The binder covers a largely hydrophobic surface on a STAS/SEC14 domain-containing protein from Flavobacteriaceae. A helix rich in methionine and other nonpolar residues supplies most of it, bordered by a second helix and loops that carry charged side chains.

Target sequence: MTSVKHTEYYSQILKELNYPFGDIYIFKGFVVSEIKQGVTVSWKKHAKHFVQDIAYYLGTDGKDVVYISNRIHSYSVKAVDWLQFFKSDYGMKAYAVVSDSPMGKMNVMVENLFFDNKIKSFNSLYDAINWAKKDLEKVA

Starting minibinder, 75 residues long: MSEKDRLKEELVSLVENILPGEGVDIYPGDNEIVLKPEDSKGNIYPSEILFDSLDELKEAVEHARKKLARLKAQQ

Predicted starting complex, target first:
């Protein structure tokens, strides 16, 4: 699994947000998150902070942004906290996960229980980014 | 039994009906629902639905009820 900053896409990054728990890379129309090993991402401790910072940087509520979780490290999401996100004033256009492990696939299935739309899954960051760019073209 | 225990048992049943596939053992813990899928080689890839309070558990159950109802309506 490769970090987005070590790819040809690095030059397209508009903003990088660095937290003790991981890094967020903002592109035009999509974001890539790379959470550190062993974190359990929750709304209050983690996601609320970077969702707010992304929205502030973009000057929007995030509803036009495709979100990609690039799971280069083993970490977990508190799946019920998706309910807190959907009750918030923030949104996302679509959500994808990049993972190549059986544990990662089960974690996505658990998250999908509390996600209102379908979570897209990819084995490759390149495929996820290509998918995100095509999805953004459909807006027009 | 307690309201918490009853809601945990209901959540287990809801998740069993929502998730596709066989070979996933789902059971309640103290503040979680544990999922233990087993592949054909006997490897287990555990995952959890964590909840920090009775209110979170109630919200999770309510959401799962709605999700299952939507899936049945699409059949």
């Amino acid at each position: 699994m490769t970090s987005v900053k070590h790819t040809e896409y690095y030059s397209q990054i508009l903003k990088e947000l660095n937290y003790p728990f991981g890094d967020i890379y903002i592109f035009k129309g999509f974001v890539v998150s790379e959470i550190k090993q062993g974190v359990t991402v929750s709304w209050k401790k983690h996601a609320k902070h970077f969702v707010q910072d992304i929205a502030y940087y973009l000057g929007t509520d995030g509803k036009d942004v495709v979100y990609i979780s690039n799971r280069i490290h083993s970490y977990s999401v508190k799946a019920v906290d998706w309910l807190q996100f959907f009750k918030s004033d923030y949104g996302m256009k679509a959500y994808a996960v990049v993972s190549d492990s059986p544990m990662g696939k089960m974690n996505v299935m658990v998250e999908n229980l509390f996600f209102d739309n379908k979570i897209k899954s990819f084995n490759s960051l390149y495929d996820a980014i290509n998918w995100a760019k095509k999805d953004l073209e459909k807006v027009a | 039994m307690s309201e918490k225990d009853r809601l945990k048992e209901e959540l287990v049943s809801l998740v069993e009906n929502i998730l596709p596939g066989e070979g996933v053992d789902i059971y309640p813990g103290d503040n979680e629902i544990v999922l233990k899928p087993e592949d054909s080689k006997g490897n287990i890839y555990p995952s959890e639905i964590l909840f920090d309070s009775l209110d979170e558990l109630k919200e999770a159950v309510e959401h799962a009820r709605k999700k299952l109802a939507r899936l049945k309506a699409q059949q």

All structures and effects on binding are computed, not measured. Each variant makes replacements in the running best, initially the starting binder.

The first variant has isoleucine in place of Pro46 and proline in place of Ser47, both in strand 3. Predicted affinity falls sharply. Position 46 lets go of target Met103, and Pro47 trades a hydrogen bond to target Asn107 for contact with Met106. Proline lacks a backbone NH and may disturb the strand here.

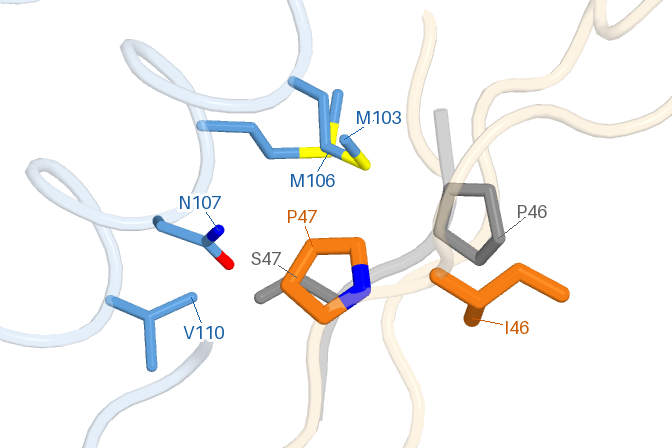
Proline in place of Ser47 and isoleucine in place of Pro46, with old side chains gray, new ones orange, and target Met103, Met106, Asn107 and Val110 blue. Here and below, any dashes link polar atoms that lie close in one sampled model; the discussion ignores those that don't recur across predictions.

With isoleucine in place of Tyr45 in strand 3 and methionine in place of Ala60 in helix 2, the design scores far below the start. Ile45 keeps target Met103 but loses Pro102, while Met60 reaches target Val80 as well as Phe114. Either the missing ring or crowding at position 60 could be responsible.

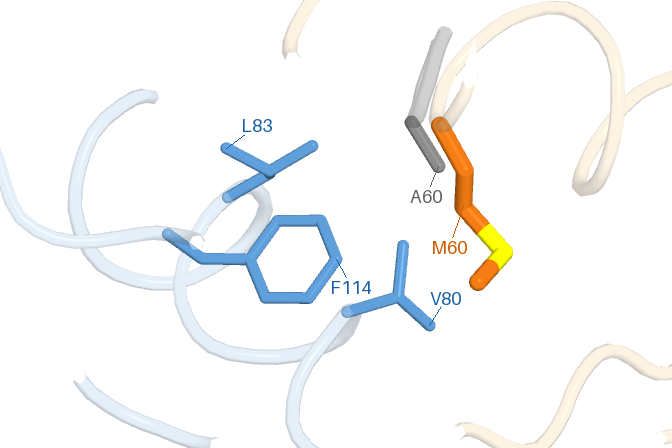
Methionine in place of Ala60, with target Val80, Leu83 and Phe114.

Isoleucine in place of Val15 and lysine in place of Ile18, in helix 1, accompany isoleucine in place of Ala60. This is a much poorer predicted binder. The original residues rest on target Leu113 and Phe114, but the variant cannot be placed reliably, so its contacts are unknown.

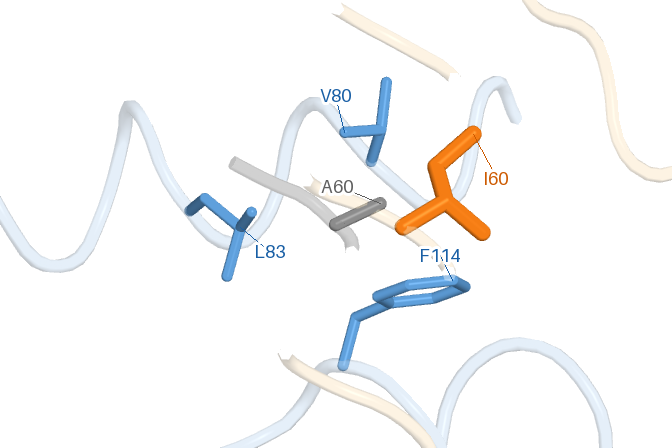
Isoleucine in place of Ala60, with target Val80, Leu83 and Phe114.

In helix 2, phenylalanine in place of Glu56 and serine in place of Glu59 are expected to reduce affinity greatly. The glutamates form salt bridges with target Lys78 and Lys87, respectively, which neither new residue can make. No dependable binding geometry emerges.

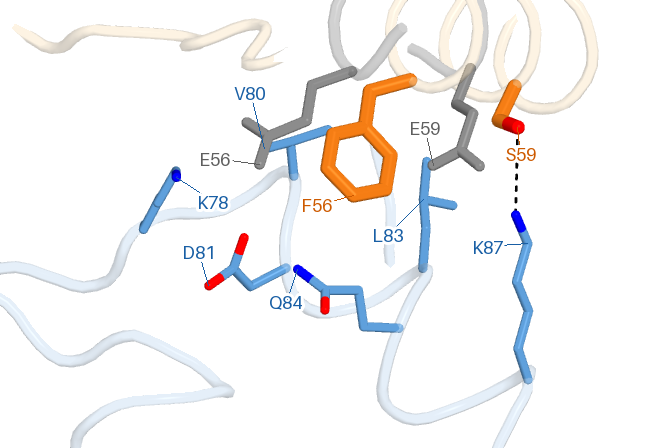
Phenylalanine in place of Glu56 and serine in place of Glu59, with target Lys78, Asp81, Gln84 and Lys87.

Next come isoleucine in place of Leu19, in the loop after helix 1, tyrosine in place of Ser47 and leucine in place of Glu59. Predicted affinity falls steeply. Ile19 retains target Met109 and Leu113. Tyr47 hydrogen-bonds to the backbone of target Val77 instead of to Asn107, and Leu59 gives up polar bonds to target Gln84 and Lys87. The new contacts apparently do not make up for the old.

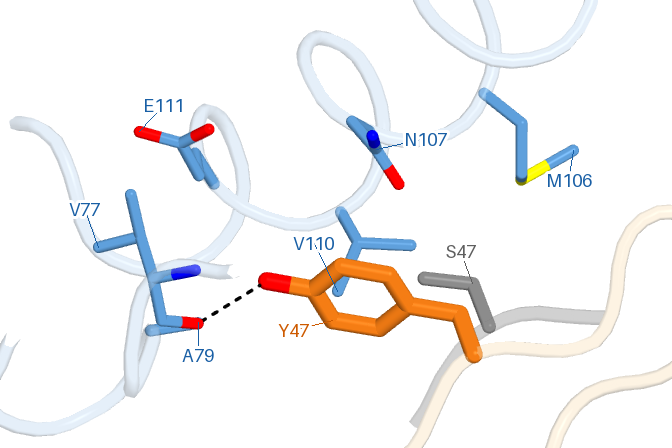
Tyrosine in place of Ser47, with target Val77, Asn107 and Val110.

A variant with leucine in place of Ile18, methionine in place of Leu19 and alanine in place of Leu35 scores far below the start. Positions 18 and 19 keep their partners, but Ala35, in strand 2, no longer reaches target Val110. That lost hydrophobic cover is a plausible cause.

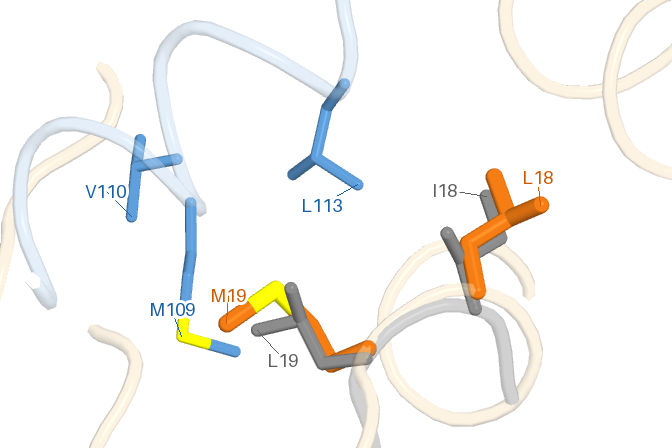
Methionine in place of Leu19 and leucine in place of Ile18, with target Met109, Val110 and Leu113.

Two loop replacements, isoleucine in place of Leu19 and asparagine in place of Asp52, give a poorer predicted binder. Ile19 now only grazes target Met109 and leaves Leu113, while neutral Asn52 cannot maintain the salt bridge to target Lys78. Both losses may contribute.

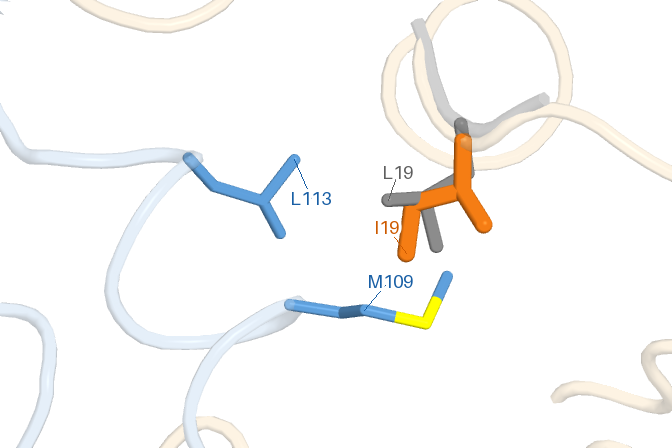
Isoleucine in place of Leu19, with target Met109 and Leu113.

With glutamate in place of Ile18, proline in place of Glu48 in strand 3 and asparagine in place of Glu56, predicted affinity falls a long way. The binder shifts, bringing Pro48 against target Thr40 and Lys78. That lysine loses its salt bridges to binder positions 52 and 56, and Glu18 puts a charge beside nonpolar target Leu113, both probably costly.

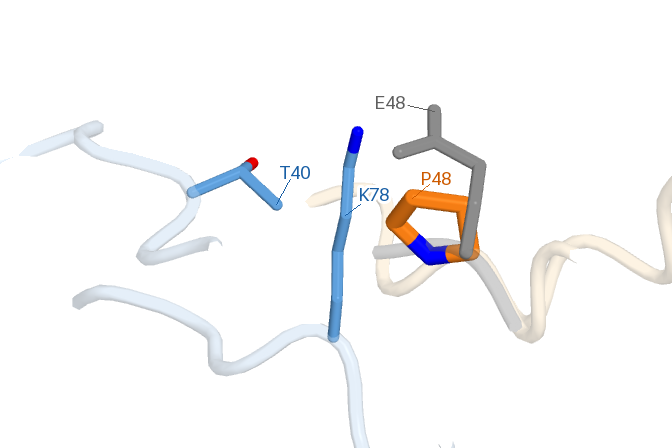
Proline in place of Glu48, with target Thr40 and Lys78 and the old binder overlaid on the new pose.

Aspartate in place of both Ser47 and Glu48, with alanine in place of Lys67 in helix 2, is expected to reduce affinity substantially. Asp47 bonds to the backbone of target Val77 but lies near Glu111, which may repel it, and Asp48 stays peripheral. Ala67 loses the lysine's hydrogen bond to the backbone of target Asn112 and its packing against Leu113.

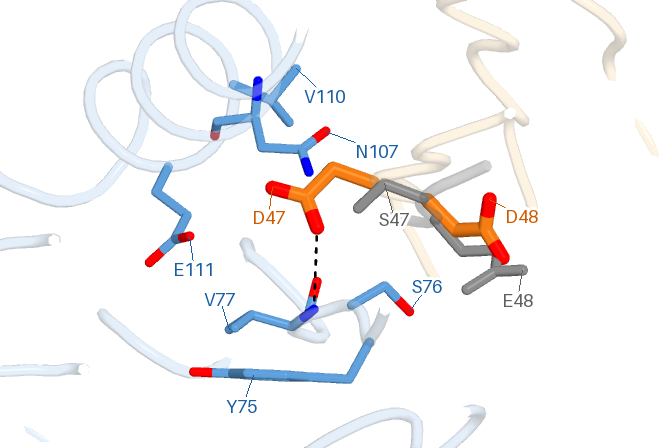
Aspartate in place of Ser47 and Glu48, with target Val77, Asn107 and Glu111 and the old binder overlaid on the new pose.

The next variant carries proline in place of Leu50 in strand 3 and leucine in place of Ala64 in helix 2. Predicted affinity rises, and it becomes the running best. Where alanine makes no lasting contact, Leu64 lies against target Leu113 and Phe114, plausibly filling a hydrophobic gap. Pro50 remains at the rim, and binder Ile49 gains contact with target Val110.

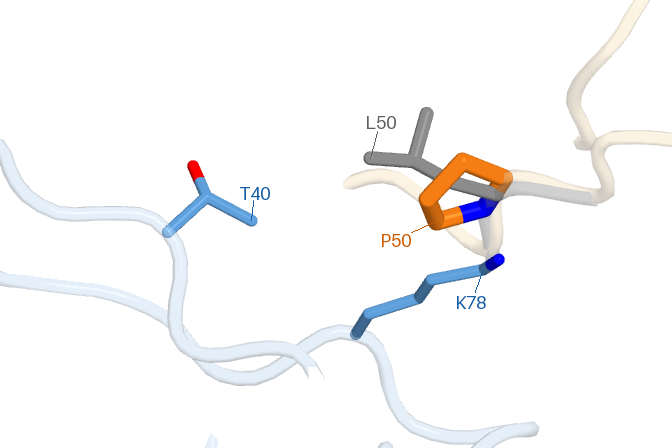
Proline in place of Leu50, with target Thr40 and Lys78.

Alanine in place of Leu19 and leucine in place of Glu48 leave predicted affinity about level, and neither is kept. Ala19 holds target Met109 but loses Leu113, while Leu48, like the glutamate, only brushes target Val110. A large residue at position 19 seems dispensable in this setting.

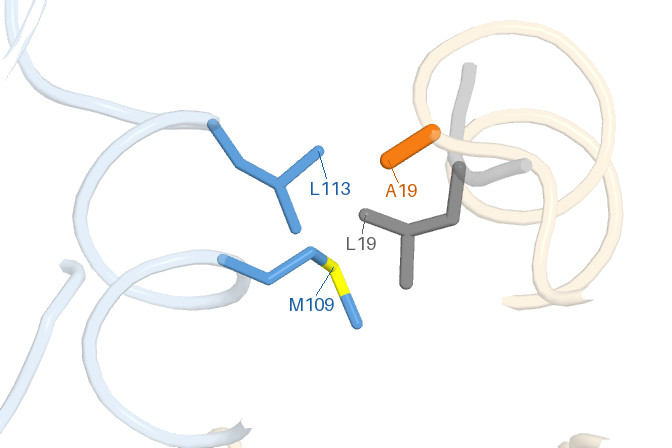
Alanine in place of Leu19, with target Met109 and Leu113.

Tyrosine in place of Val15 and phenylalanine in place of His63, in helix 2, make a far poorer predicted binder. Tyr15 still meets target Leu113. Phe63 keeps target Leu83 and Phe114 but cannot make histidine's hydrogen bond to the Leu113 backbone. Binder Leu19 and Pro20 also leave target Met109, perhaps displaced by the bulky tyrosine.

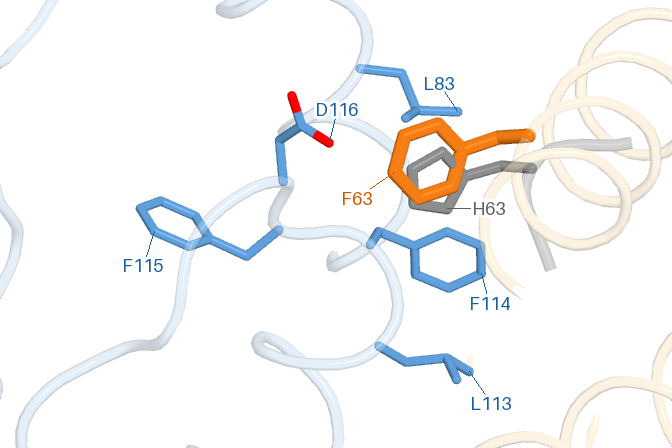
Phenylalanine in place of His63, with target Leu83, Leu113 and Phe114.

With arginine in place of Leu35 and glutamate in place of Tyr45, the design scores far below the running best. Arg35 loses target Val110, and Glu45 keeps target Met103 but not Pro102. Charged side chains seem ill suited to this nonpolar stretch.

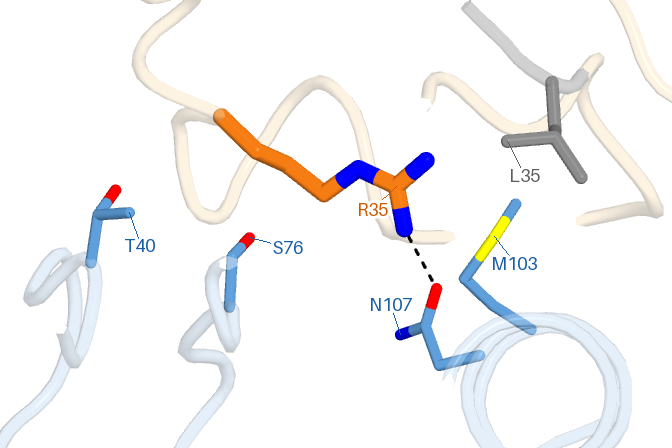
Arginine in place of Leu35, with target Thr40, Ser76, Met103 and Asn107 and the old binder overlaid on the new pose.

Lysine in place of Pro37 in strand 2, alanine in place of Ser47 and alanine in place of Glu59 are together expected to enhance affinity, and all three enter the running best. Lys37 keeps contact with target Met106, and Ala47 joins it there, giving up the hydrogen bond to target Asn107. Ala59 forfeits the salt bridge to target Lys87. Binder Val24 and Pro46 settle on target Met109 and Met103, respectively, so better methionine packing may outweigh the polar losses.

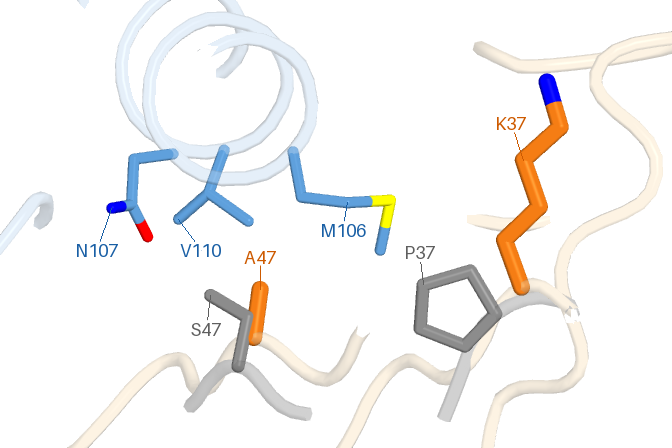
Alanine in place of Ser47 and lysine in place of Pro37, with target Met106, Asn107 and Val110.

A variant with isoleucine in place of loop residue Val24 and valine in place of Ala47 scores about even with the running best and is set aside. Ile24 stays on target Met109, and Val47 extends from target Met106 to Asn107 and Val110. The extra contact brings no evident benefit.

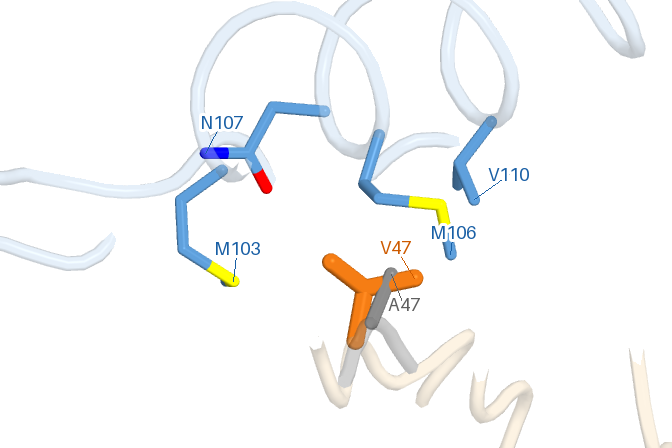
Valine in place of Ala47, with target Met106, Asn107 and Val110.

With tyrosine in place of both Lys36, in strand 2, and His63, predicted affinity is essentially unchanged, so the running best stands. Position 36 still only skims target Met106. Tyr63 preserves packing against target Leu83 and Phe114 and hydrogen-bonds to Asp116 instead of the Leu113 backbone. A ring with a polar group may be what suits this position.

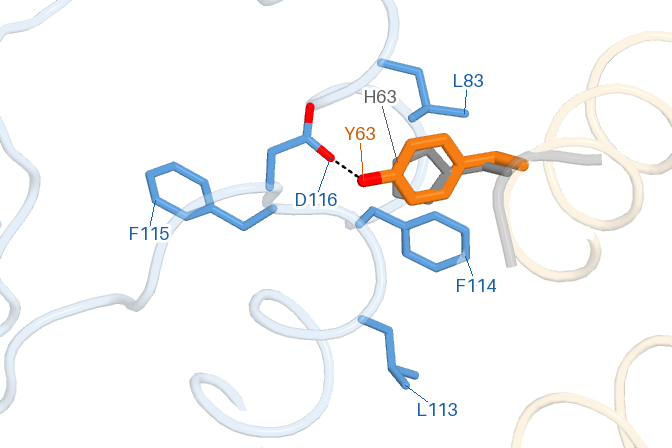
Tyrosine in place of His63, with target Leu83, Leu113, Phe114 and Asp116.

Tyrosine in place of Ile49 in strand 3 comes with lysine in place of Glu56 and glutamine in place of His63. Predicted affinity falls heavily, and the modelled placement is too uncertain to interpret. The replacements alter residues that cover target Val110 and Phe114, and Lys56 could repel target Lys78, the glutamate's former partner.

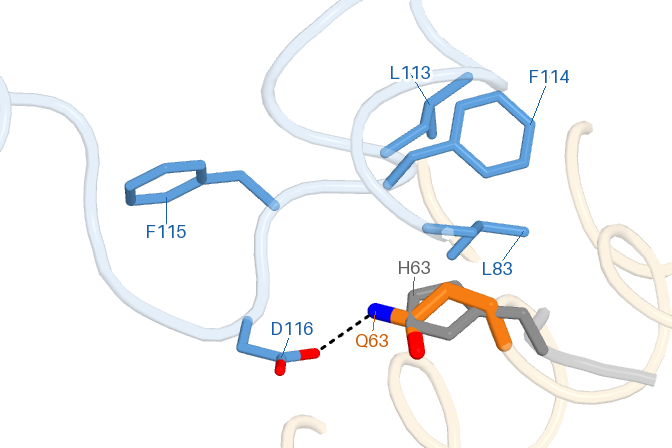
Glutamine in place of His63, with target Leu83, Leu113 and Phe114.

Glutamine in place of Ile18, aspartate in place of Glu56 and lysine in place of Ala60 yield a much poorer predicted binder. Gln18 stays on target Leu113 and Lys60 lies against target Val80 and Phe114, bringing polar groups to a hydrophobic surface. The shorter Asp56 misses target Lys78, as does binder Asp52, while binder Leu35 and Ile49 leave target Val110. New hydrogen bonds from helix 2 to the target backbone apparently cannot compensate.

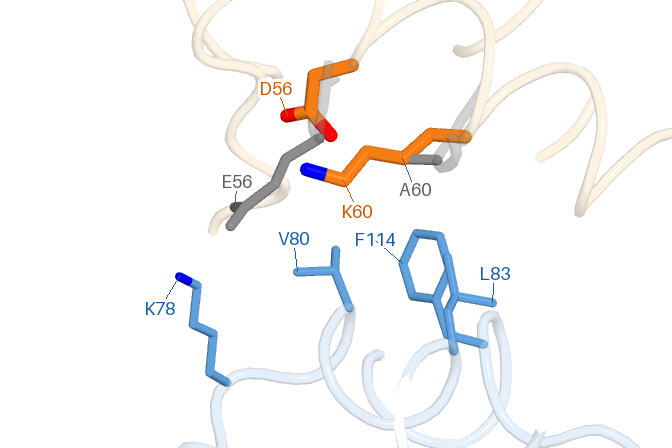
Lysine in place of Ala60 and aspartate in place of Glu56, with target Lys78, Val80 and Phe114.

With isoleucine in place of Pro46, tyrosine in place of Glu48 and leucine in place of Pro50, the design scores on a par with the running best and is not adopted. Ile46 loosens contact with target Met103, and the other two remain marginal. This tolerance hints that Pro47 drove the first variant's loss and Leu64 the gain it shared with Pro50, though neither is tested alone.

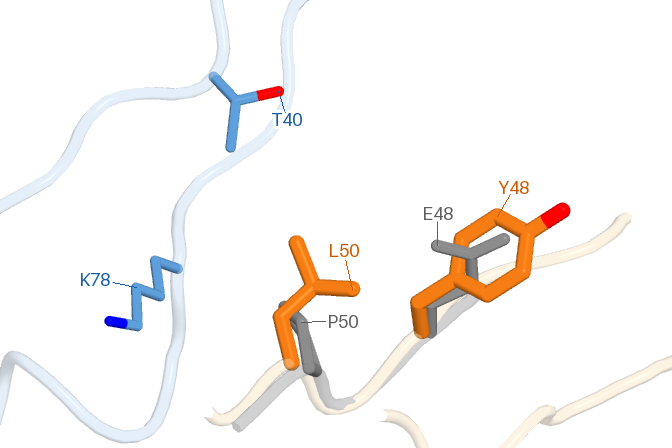
Leucine in place of Pro50 and tyrosine in place of Glu48, with target Thr40 and Lys78.

The best design overall carries Lys37, Ala47, Pro50, Ala59 and Leu64. It is a far better predicted binder than the start, with a confidently modelled interface.

Final sequence: MSEKDRLKEELVSLVENILPGEGVDIYPGDNEIVLKKEDSKGNIYPAEIPFDSLDELKAAVEHLRKKLARLKAQQ

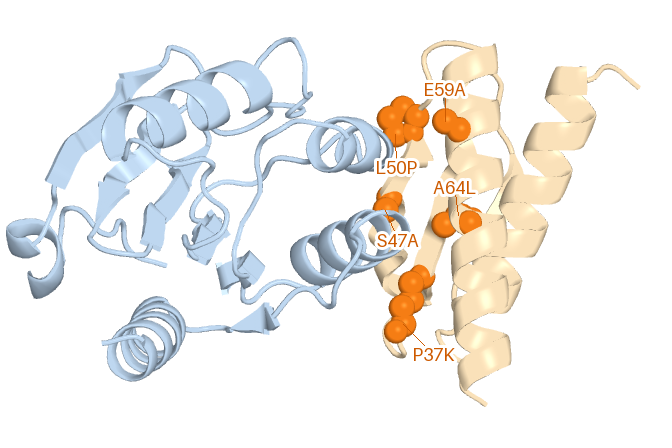
The final complex, with the target pale blue, the binder pale orange and side chains that differ from the start as orange spheres.

The predictions favor close hydrophobic cover of the target helix. Binder Val15, Ile18 and Leu64 meet target Leu113; binder Ile49, Ala60 and Leu64 meet target Phe114; and binder Leu35 and Ile49 cover target Val110. Further along, the favored binder has an aromatic Tyr45 over target Pro102 and Met103, and a small nonpolar residue at position 47 against target Met106. Around this core, it keeps Asp52 and Glu56 paired with target Lys78, a hydrogen-bonding ring at position 63, and Lys67 reaching the target backbone. Binder positions 19, 46, 48 and 50 can tolerate some change, and the salt bridge from position 59 appears expendable.

Because the replacements come in groups, the cautions are inferences. The predictions disfavor polar or charged residues at binder positions 18, 35 and 45, a truncated side chain at 35, added bulk at 15 or 60, proline, tyrosine or aspartate at 47, and any loss of the salt bridges to target Lys78.